The target is a DUF3244 domain-containing protein from Aequorivita, or possibly one domain of it. The binding site is mostly strand, spanning roughly Ser40 to Asn44 and Ile69 to Lys79, with a loop from Asn72 to Leu75. The binder is a nanobody, and each chain is numbered sequentially, without an antibody numbering scheme. All structures and binding effects here are computed, not measured.

Target sequence: MKKLLTLIAFLLVSFVYGQENNNTDYSSTISMEPSEVSSSALLNFEFSDASTIKYIISRNDIDVSTKEISKNEGLQMVKADFSFLENGTYEIRFLIDEVEVKKIAFRKI

Starting nanobody: QVQLVESGGGLVQAGGSLRLSCAASGFTSDDKQMAWYRQAPGKEREWVAAINIFFNTTKYADSVKGRFTISRDNAKNTVYLQMNSLKPEDTAVYYCYVYDDGNYWGQGTQVTVSA

This is the structural model for those sequences.
Amino acid sequence: MKKLLTLIAFLLVSFVYGQENNNTDYSSTISMEPSEVSSSALLNFEFSDASTIKYIISRNDIDVSTKEISKNEGLQMVKADFSFLENGTYEIRFLIDEVEVKKIAFRKI
Amino acid sequence: QVQLVESGGGLVQAGGSLRLSCAASGFTSDDKQMAWYRQAPGKEREWVAAINIFFNTTKYADSVKGRFTISRDNAKNTVYLQMNSLKPEDTAVYYCYVYDDGNYWGQGTQVTVSA
Repeated sequence: MKKLLTLIAFLLVSFVYGQENNNTDYSSTISMEPSEVSSSALLNFEFSDASTIKYIISRNDIDVSTKEISKNEGLQMVKADFSFLENGTYEIRFLIDEVEVKKIAFRKI
Repeated sequence: QVQLVESGGGLVQAGGSLRLSCAASGFTSDDKQMAWYRQAPGKEREWVAAINIFFNTTKYADSVKGRFTISRDNAKNTVYLQMNSLKPEDTAVYYCYVYDDGNYWGQGTQVTVSA
């Protein structure tokens, strides 16, 4: 009797936490605008968890910049300054806990 | 030194409106995000609305879209949260938050919405 009630309480708690945890998709929650950048871009992190986010800008597989963001819980928007980049095509990769979770191509103009 | 001063909380009946203010000082960056979070008793703090100052881009939690509006006063470095069509579930302590090469929190202001 007591073990069954404890098991039921555990399942109810897990259900509540599972609802918040299951819907985070980093690929769909990380974005950059615009895709053709003259000076700065807005990075959007539309997920609930606090995280340390690293982004790496590269051209022709050569890393040219790395930055870290200490993201709080909830949505965060960050200005990224690209004014130092030569014109051309780049990619920006986003890492959470050293795992690449998103890659975006962009043009510096 | 970053300082955040919230005001505008209070008691209001359901369906009513309140306007929260957050005056920010000590910032030297133009890339800051200002936001409102809220925490109801027994719940985790949740994000409500945000504005990026440089891009003037606003975003809202689904639970408040169409009812709440975040805005700013360029002259005063102040951000507002206009809360319309308030519901009892909006009852919480509301916190001003700034991201500007670090995370900064206000002390909070109580909003209570009675049935």

Each mutant is built from and compared with the reference, the best design so far. Mutations are always in the nanobody.

The first mutant has glycine in place of Asp30, histidine in place of Ile51 and tyrosine in place of Phe55. Asp30 forms a salt bridge with target Lys79, Ile51 grazes target Met77, and Phe55 rests against target Ser40, Ala41, Leu42 and Lys79. The mutant scores far below the reference. No reliable binding arrangement emerges, so blame cannot be assigned, although glycine cannot supply the salt bridge.

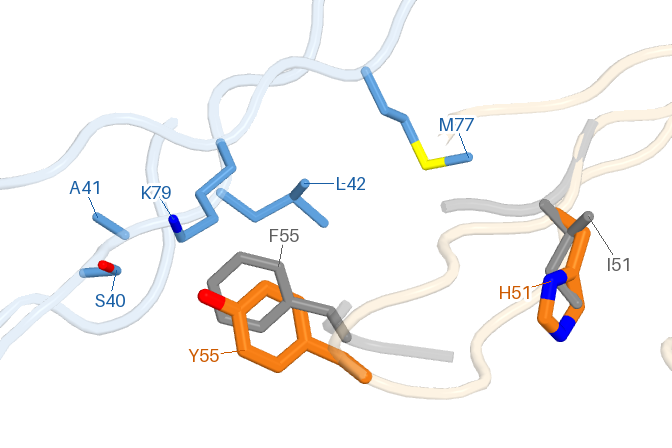
Tyr55 and His51, laid onto the earlier pose near target Leu42, Met77 and Lys79, with old side chains gray, new ones orange and target residues blue. Only one of the repeated predictions is pictured each time, with dashes for its possible hydrogen bonds; a bond that most other predictions lack is treated as absent in the text.

Tyrosine in place of Phe55 is next paired with isoleucine in place of Tyr99, which contacts target Gln76. Predicted affinity falls sharply, and the nanobody's placement is again uncertain. The shared Tyr55 is a suspect, since its hydroxyl may fit poorly, but it is never tested alone.

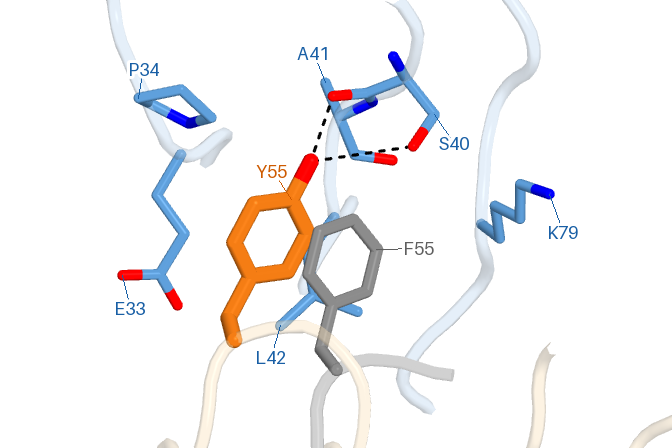
Tyrosine in place of Phe55, beside target Ser40, Ala41, Leu42 and Lys79.

Isoleucine in place of Lys32 alters a CDR1 residue with no consistent target contact. The modelled interaction gets stronger, and this mutant becomes the reference. Ile32 also stays off the target, but its neighbour Asp31 now reaches target Val78, suggesting an indirect effect on the loop's shape.

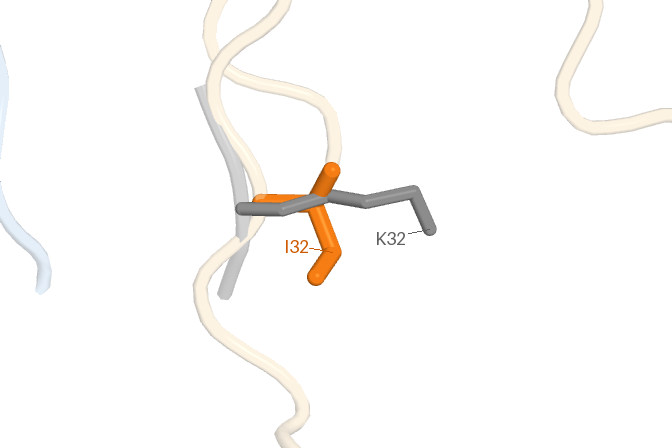
Isoleucine in place of Lys32, with no target residue close enough to draw.

Proline in place of Thr57 changes a CDR2 residue lying against target Leu42 and Met77. This is predicted to be very harmful, and no dependable pose is found. Proline restricts the backbone and lacks an amide hydrogen, so it may distort CDR2.

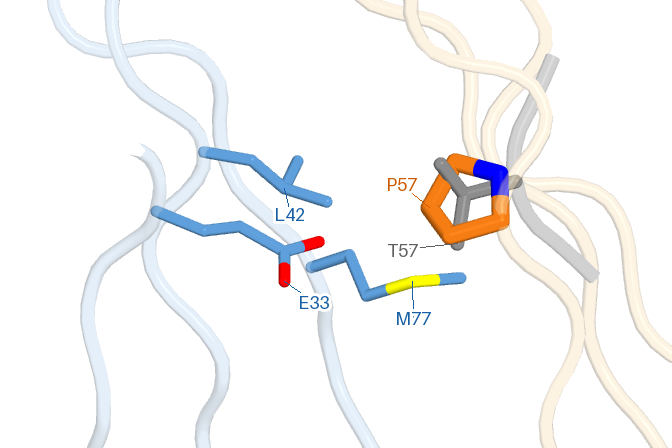
Proline in place of Thr57, near target Leu42 and Met77.

In CDR3, glycine in place of Asp101 accompanies histidine in place of Asn103. Asp101 has no lasting target contact, and Asn103 only brushes target Ser70 and Asn72. Predicted affinity rises, and both mutations are kept. His103 hydrogen-bonds to the backbone and side chain of Ser70 and leans on Asn72. Nanobody Tyr37 and Tyr97 gain hydrogen bonds to target Asn72 and Gln76, respectively, while Tyr99 reaches target Val78. Histidine seems suited to this polar patch, though Gly101, still without contacts, may also contribute.

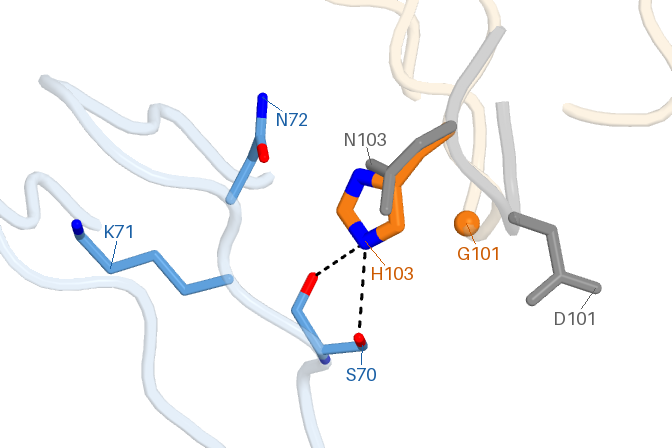
Histidine in place of Asn103 and glycine in place of Asp101, with target Ser70, Lys71 and Asn72.

Tryptophan in place of Phe55 enlarges the ring that meets target Ser40, Ala41, Leu42 and Lys79. The result scores far below the reference. Trp55 touches the same residues, and nanobody Asp31 loses target Val78. These contacts hardly explain so large a drop, but the spot may have little room beyond a phenyl ring.

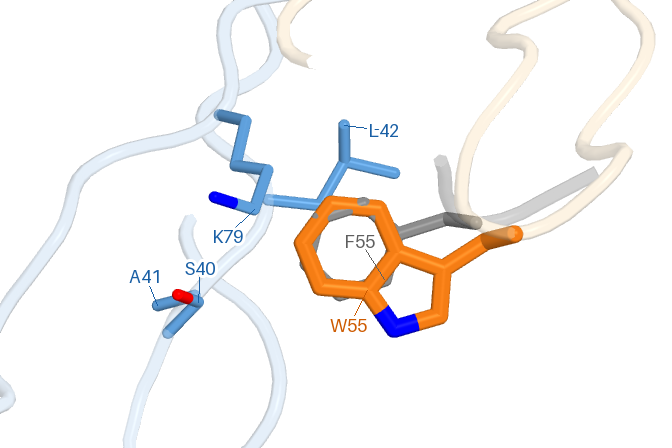
Tryptophan in place of Phe55, against target Ser40, Ala41, Leu42 and Lys79.

Another mutant carries glutamate in place of Asp31 and valine in place of His103. Asp31 touches target Val78 and hydrogen-bonds to the Lys79 backbone, while His103 bonds to target Ser70. The modelled interaction gets much weaker. Glu31 retains only contact with Lys79 and Val103 only contact with target Asn72, and the recently gained bonds from nanobody Tyr37 and Tyr97 disappear. Glutamate may be too long, and valine's side chain cannot hydrogen-bond; either could account for the loss.

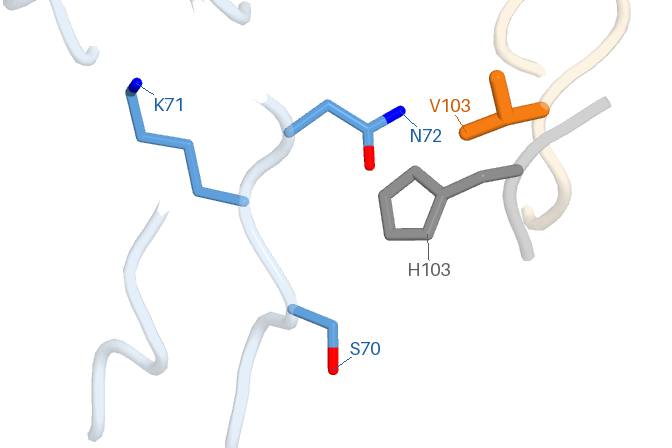
Valine in place of His103, near target Ser70, Lys71 and Asn72.

CDR2 then receives histidine in place of Asn52, tyrosine in place of Phe54 and isoleucine in place of Thr57. Asn52 and Thr57 contact target Leu42 and Met77, and Phe54 contacts target Lys79. The combination is predicted to be helpful and becomes the reference. Each new residue keeps its predecessor's partners. The larger histidine and more hydrophobic isoleucine may cover Leu42 and Met77 better, but their contributions are not separated.

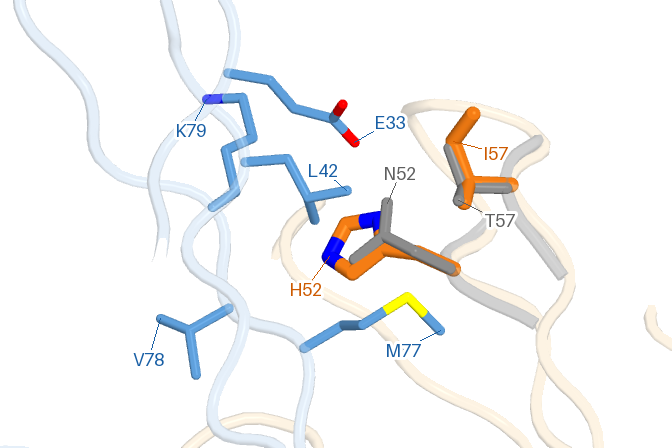
Histidine in place of Asn52 and isoleucine in place of Thr57, beside target Leu42 and Met77.

Leucine in place of Ile57, phenylalanine in place of Tyr97 and tyrosine in place of His103 come together. Ile57 covers target Leu42 and Met77, while Tyr97 and His103 hydrogen-bond to target Gln76 and Ser70, respectively. Predicted affinity falls steeply. Leu57 loses Met77, and Phe97, lacking a hydroxyl, loses the Gln76 bond. Tyr103 bonds to the target backbone from Ser70 to Asn72 but not to the Ser70 side chain. The new bonds apparently cannot offset these losses.

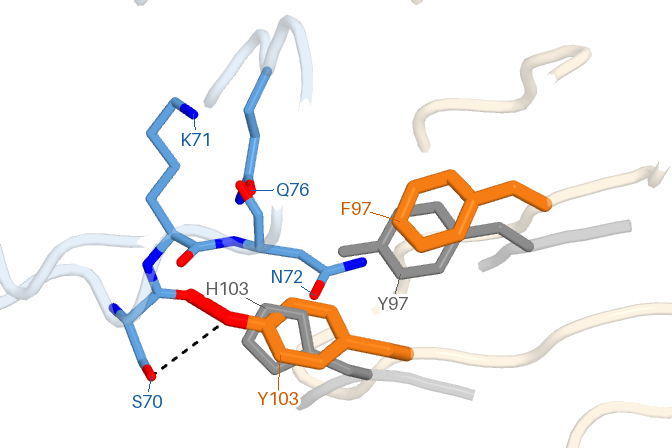
Tyrosine in place of His103 and phenylalanine in place of Tyr97, near target Ser70, Asn72 and Gln76.

Leucine in place of Tyr54 and asparagine in place of Tyr99 replace rings that lie against target Lys79 and against target Gln76 and Val78, respectively. The pair scores far below the reference. Leu54 scarcely reaches Lys79, and Asn99 has only a glancing contact with Gln76. One or both positions probably need the reach and flat face of an aromatic ring.

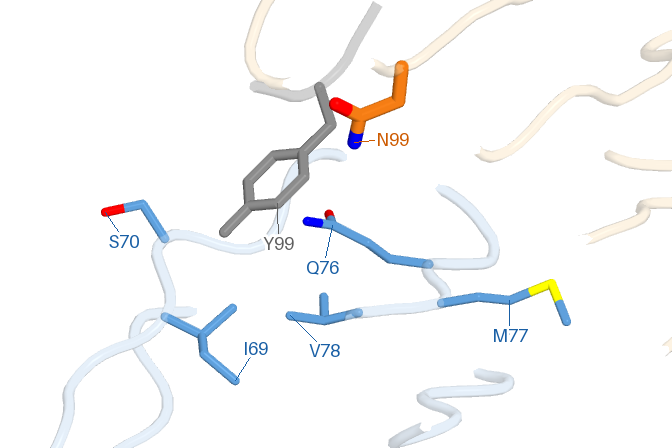
Asparagine in place of Tyr99, near target Gln76 and Val78.

Aspartate in place of His103, on its own, changes the residue that bonds to target Ser70 and touches Lys71 and Asn72. The modelled interaction gets weaker. Asp103 keeps only Asn72, and the contacts gained earlier by nanobody Tyr37, Tyr97 and Tyr99 vanish. Aspartate is shorter and normally only accepts hydrogen bonds; the wider losses suggest that His103 also helps seat the neighbouring interface.

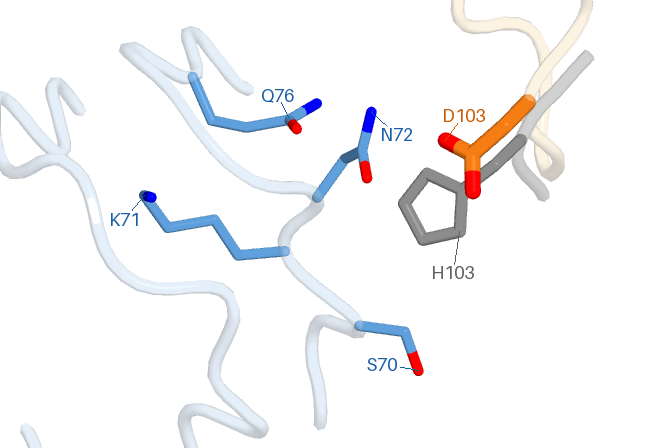
Aspartate in place of His103, with target Ser70, Lys71, Asn72 and Gln76.

The next mutant combines leucine in place of Ile51, methionine in place of His52 and phenylalanine in place of Lys59. Ile51 skims target Met77, His52 meets target Leu42 and Met77, and Lys59 touches target Leu75 and Met77 while forming a salt bridge with Glu46. The set is predicted to be very harmful. Leu51 changes little and Met52 extends to target Val78 and Lys79, but Phe59 cannot pair with Glu46, and nanobody Asp30 loses its bridge to Lys79. The missing charge pairs plausibly outweigh the added contact.

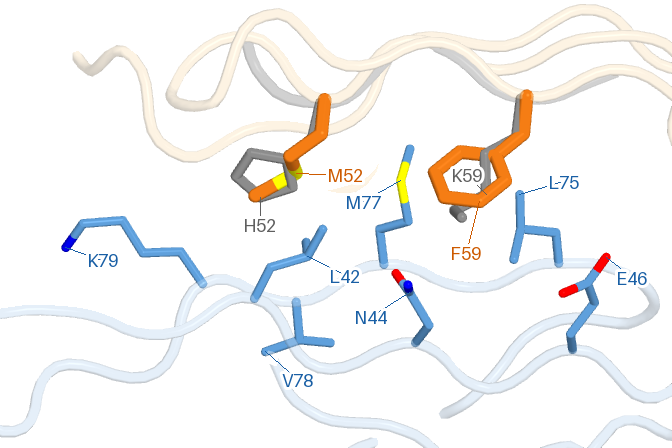
Phenylalanine in place of Lys59 and methionine in place of His52, near target Leu42, Glu46, Met77 and Lys79.

Phenylalanine in place of Tyr54 restores the original ring beside target Lys79. Predicted affinity is essentially unchanged, and the reference keeps Tyr54. Phe54 makes the same contact, so the hydroxyl appears dispensable, and the earlier CDR2 gain probably came from His52, Ile57 or both.

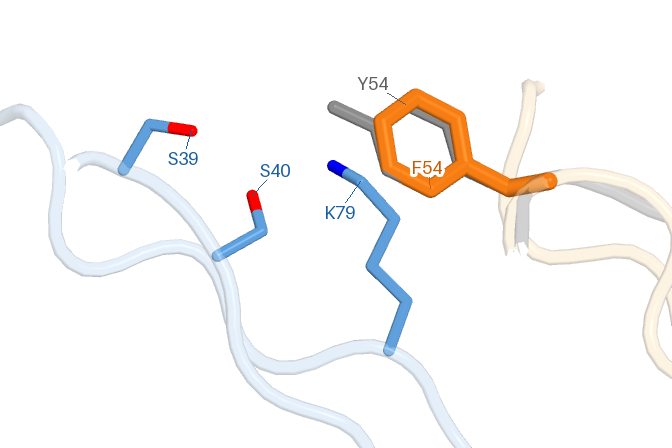
Phenylalanine in place of Tyr54, beside target Lys79.

Tyrosine in place of Asp31 is joined by leucine in place of Ile51 and tryptophan in place of Tyr99. Asp31 bonds to the backbone of target Lys79, Ile51 lies at the fringe of target Met77, and Tyr99 contacts target Gln76 and Val78. The modelled interaction weakens greatly. Leu51 stays marginal, while Trp99 adds contact with target Ile69 and a bond to the Ser70 backbone. However, Tyr31 lacks the Lys79 bond, and nanobody Asp30 and Tyr97 lose their salt bridge and hydrogen bond, respectively. The larger rings may displace these polar pairs.

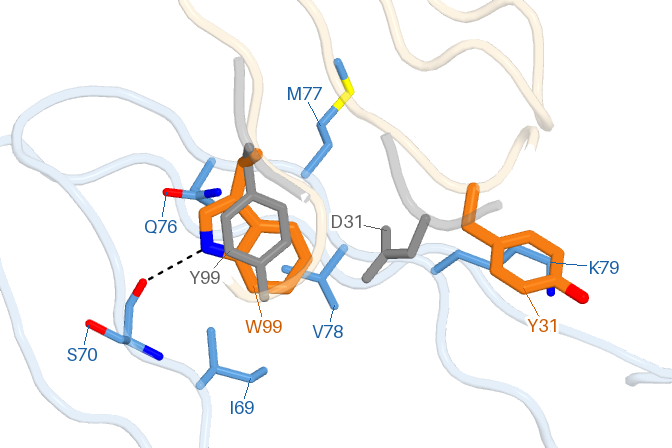
Tryptophan in place of Tyr99 and tyrosine in place of Asp31, near target Ile69, Gln76, Val78 and Lys79.

Tyrosine in place of Ala50 puts a large side chain where alanine just grazes target Leu75 and Met77. This mutant scores far below the reference. Tyr50 contacts both and bonds to the Leu75 backbone, but nanobody Gln33 loses its own bond there and Ile57 loses Met77. The ring probably crowds its neighbours.

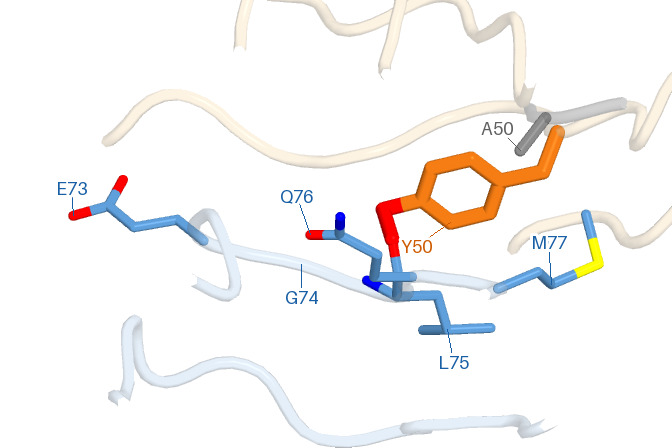
Tyrosine in place of Ala50, against target Leu75 and Met77.

Glutamate in place of Gln33 adds charge to a residue that hydrogen-bonds to the backbone of target Leu75 and Met77. The mutation is predicted to be harmless but brings no clear gain, so Gln33 stays. The glutamate keeps the Met77 bond and touches target Gln76. It loses the Leu75 bond, presumably for lack of a donor group, which suggests that this bond alone matters little.

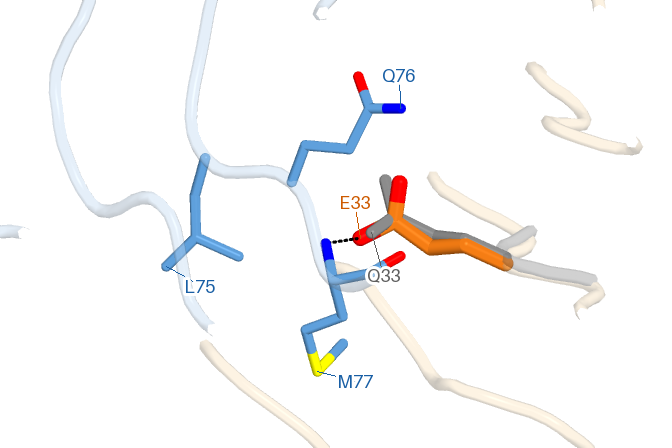
Glutamate in place of Gln33, beside target Leu75, Gln76 and Met77.

The best design overall carries Ile32, His52, Tyr54, Ile57, Gly101 and His103. It scores far above the starting nanobody, and its interface is predicted with confidence.

Final nanobody: QVQLVESGGGLVQAGGSLRLSCAASGFTSDDIQMAWYRQAPGKEREWVAAIHIYFNITKYADSVKGRFTISRDNAKNTVYLQMNSLKPEDTAVYYCYVYDGGHYWGQGTQVTVSA

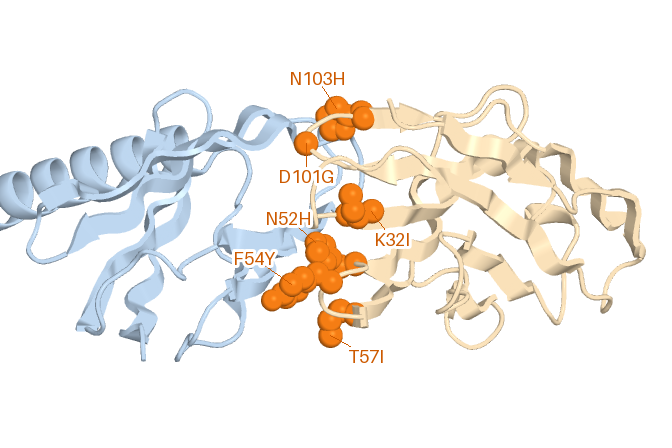
The final complex, with the target pale blue, the nanobody pale orange and side chains that differ from the start as orange spheres.

Against this target, the predictions favor close-fitting cover for its hydrophobic residues, bordered by polar pairs. Nanobody Phe55, His52 and Ile57 together cover target Leu42 and Met77, while framework Trp47 meets target Gly74 and Leu75. Target Lys79 is well served by nanobody Asp30, Asp31 and either phenylalanine or tyrosine at 54. Nanobody Lys59 and Arg45 supply positive partners for target Glu46 and Glu73, respectively, and position 33 accepts glutamine or glutamate against the target's Met77 backbone.

Along target Ser70 to Val78, the predictions favor histidine at nanobody position 103, supported by tyrosines at 37, 97 and 99. Away from the contacts, they prefer isoleucine to lysine at 32. They disfavor tyrosine at 50, tryptophan at 55, proline at 57 and aspartate at 103, as well as combinations that gain new contacts at the expense of the existing salt bridges and hydrogen-bond network.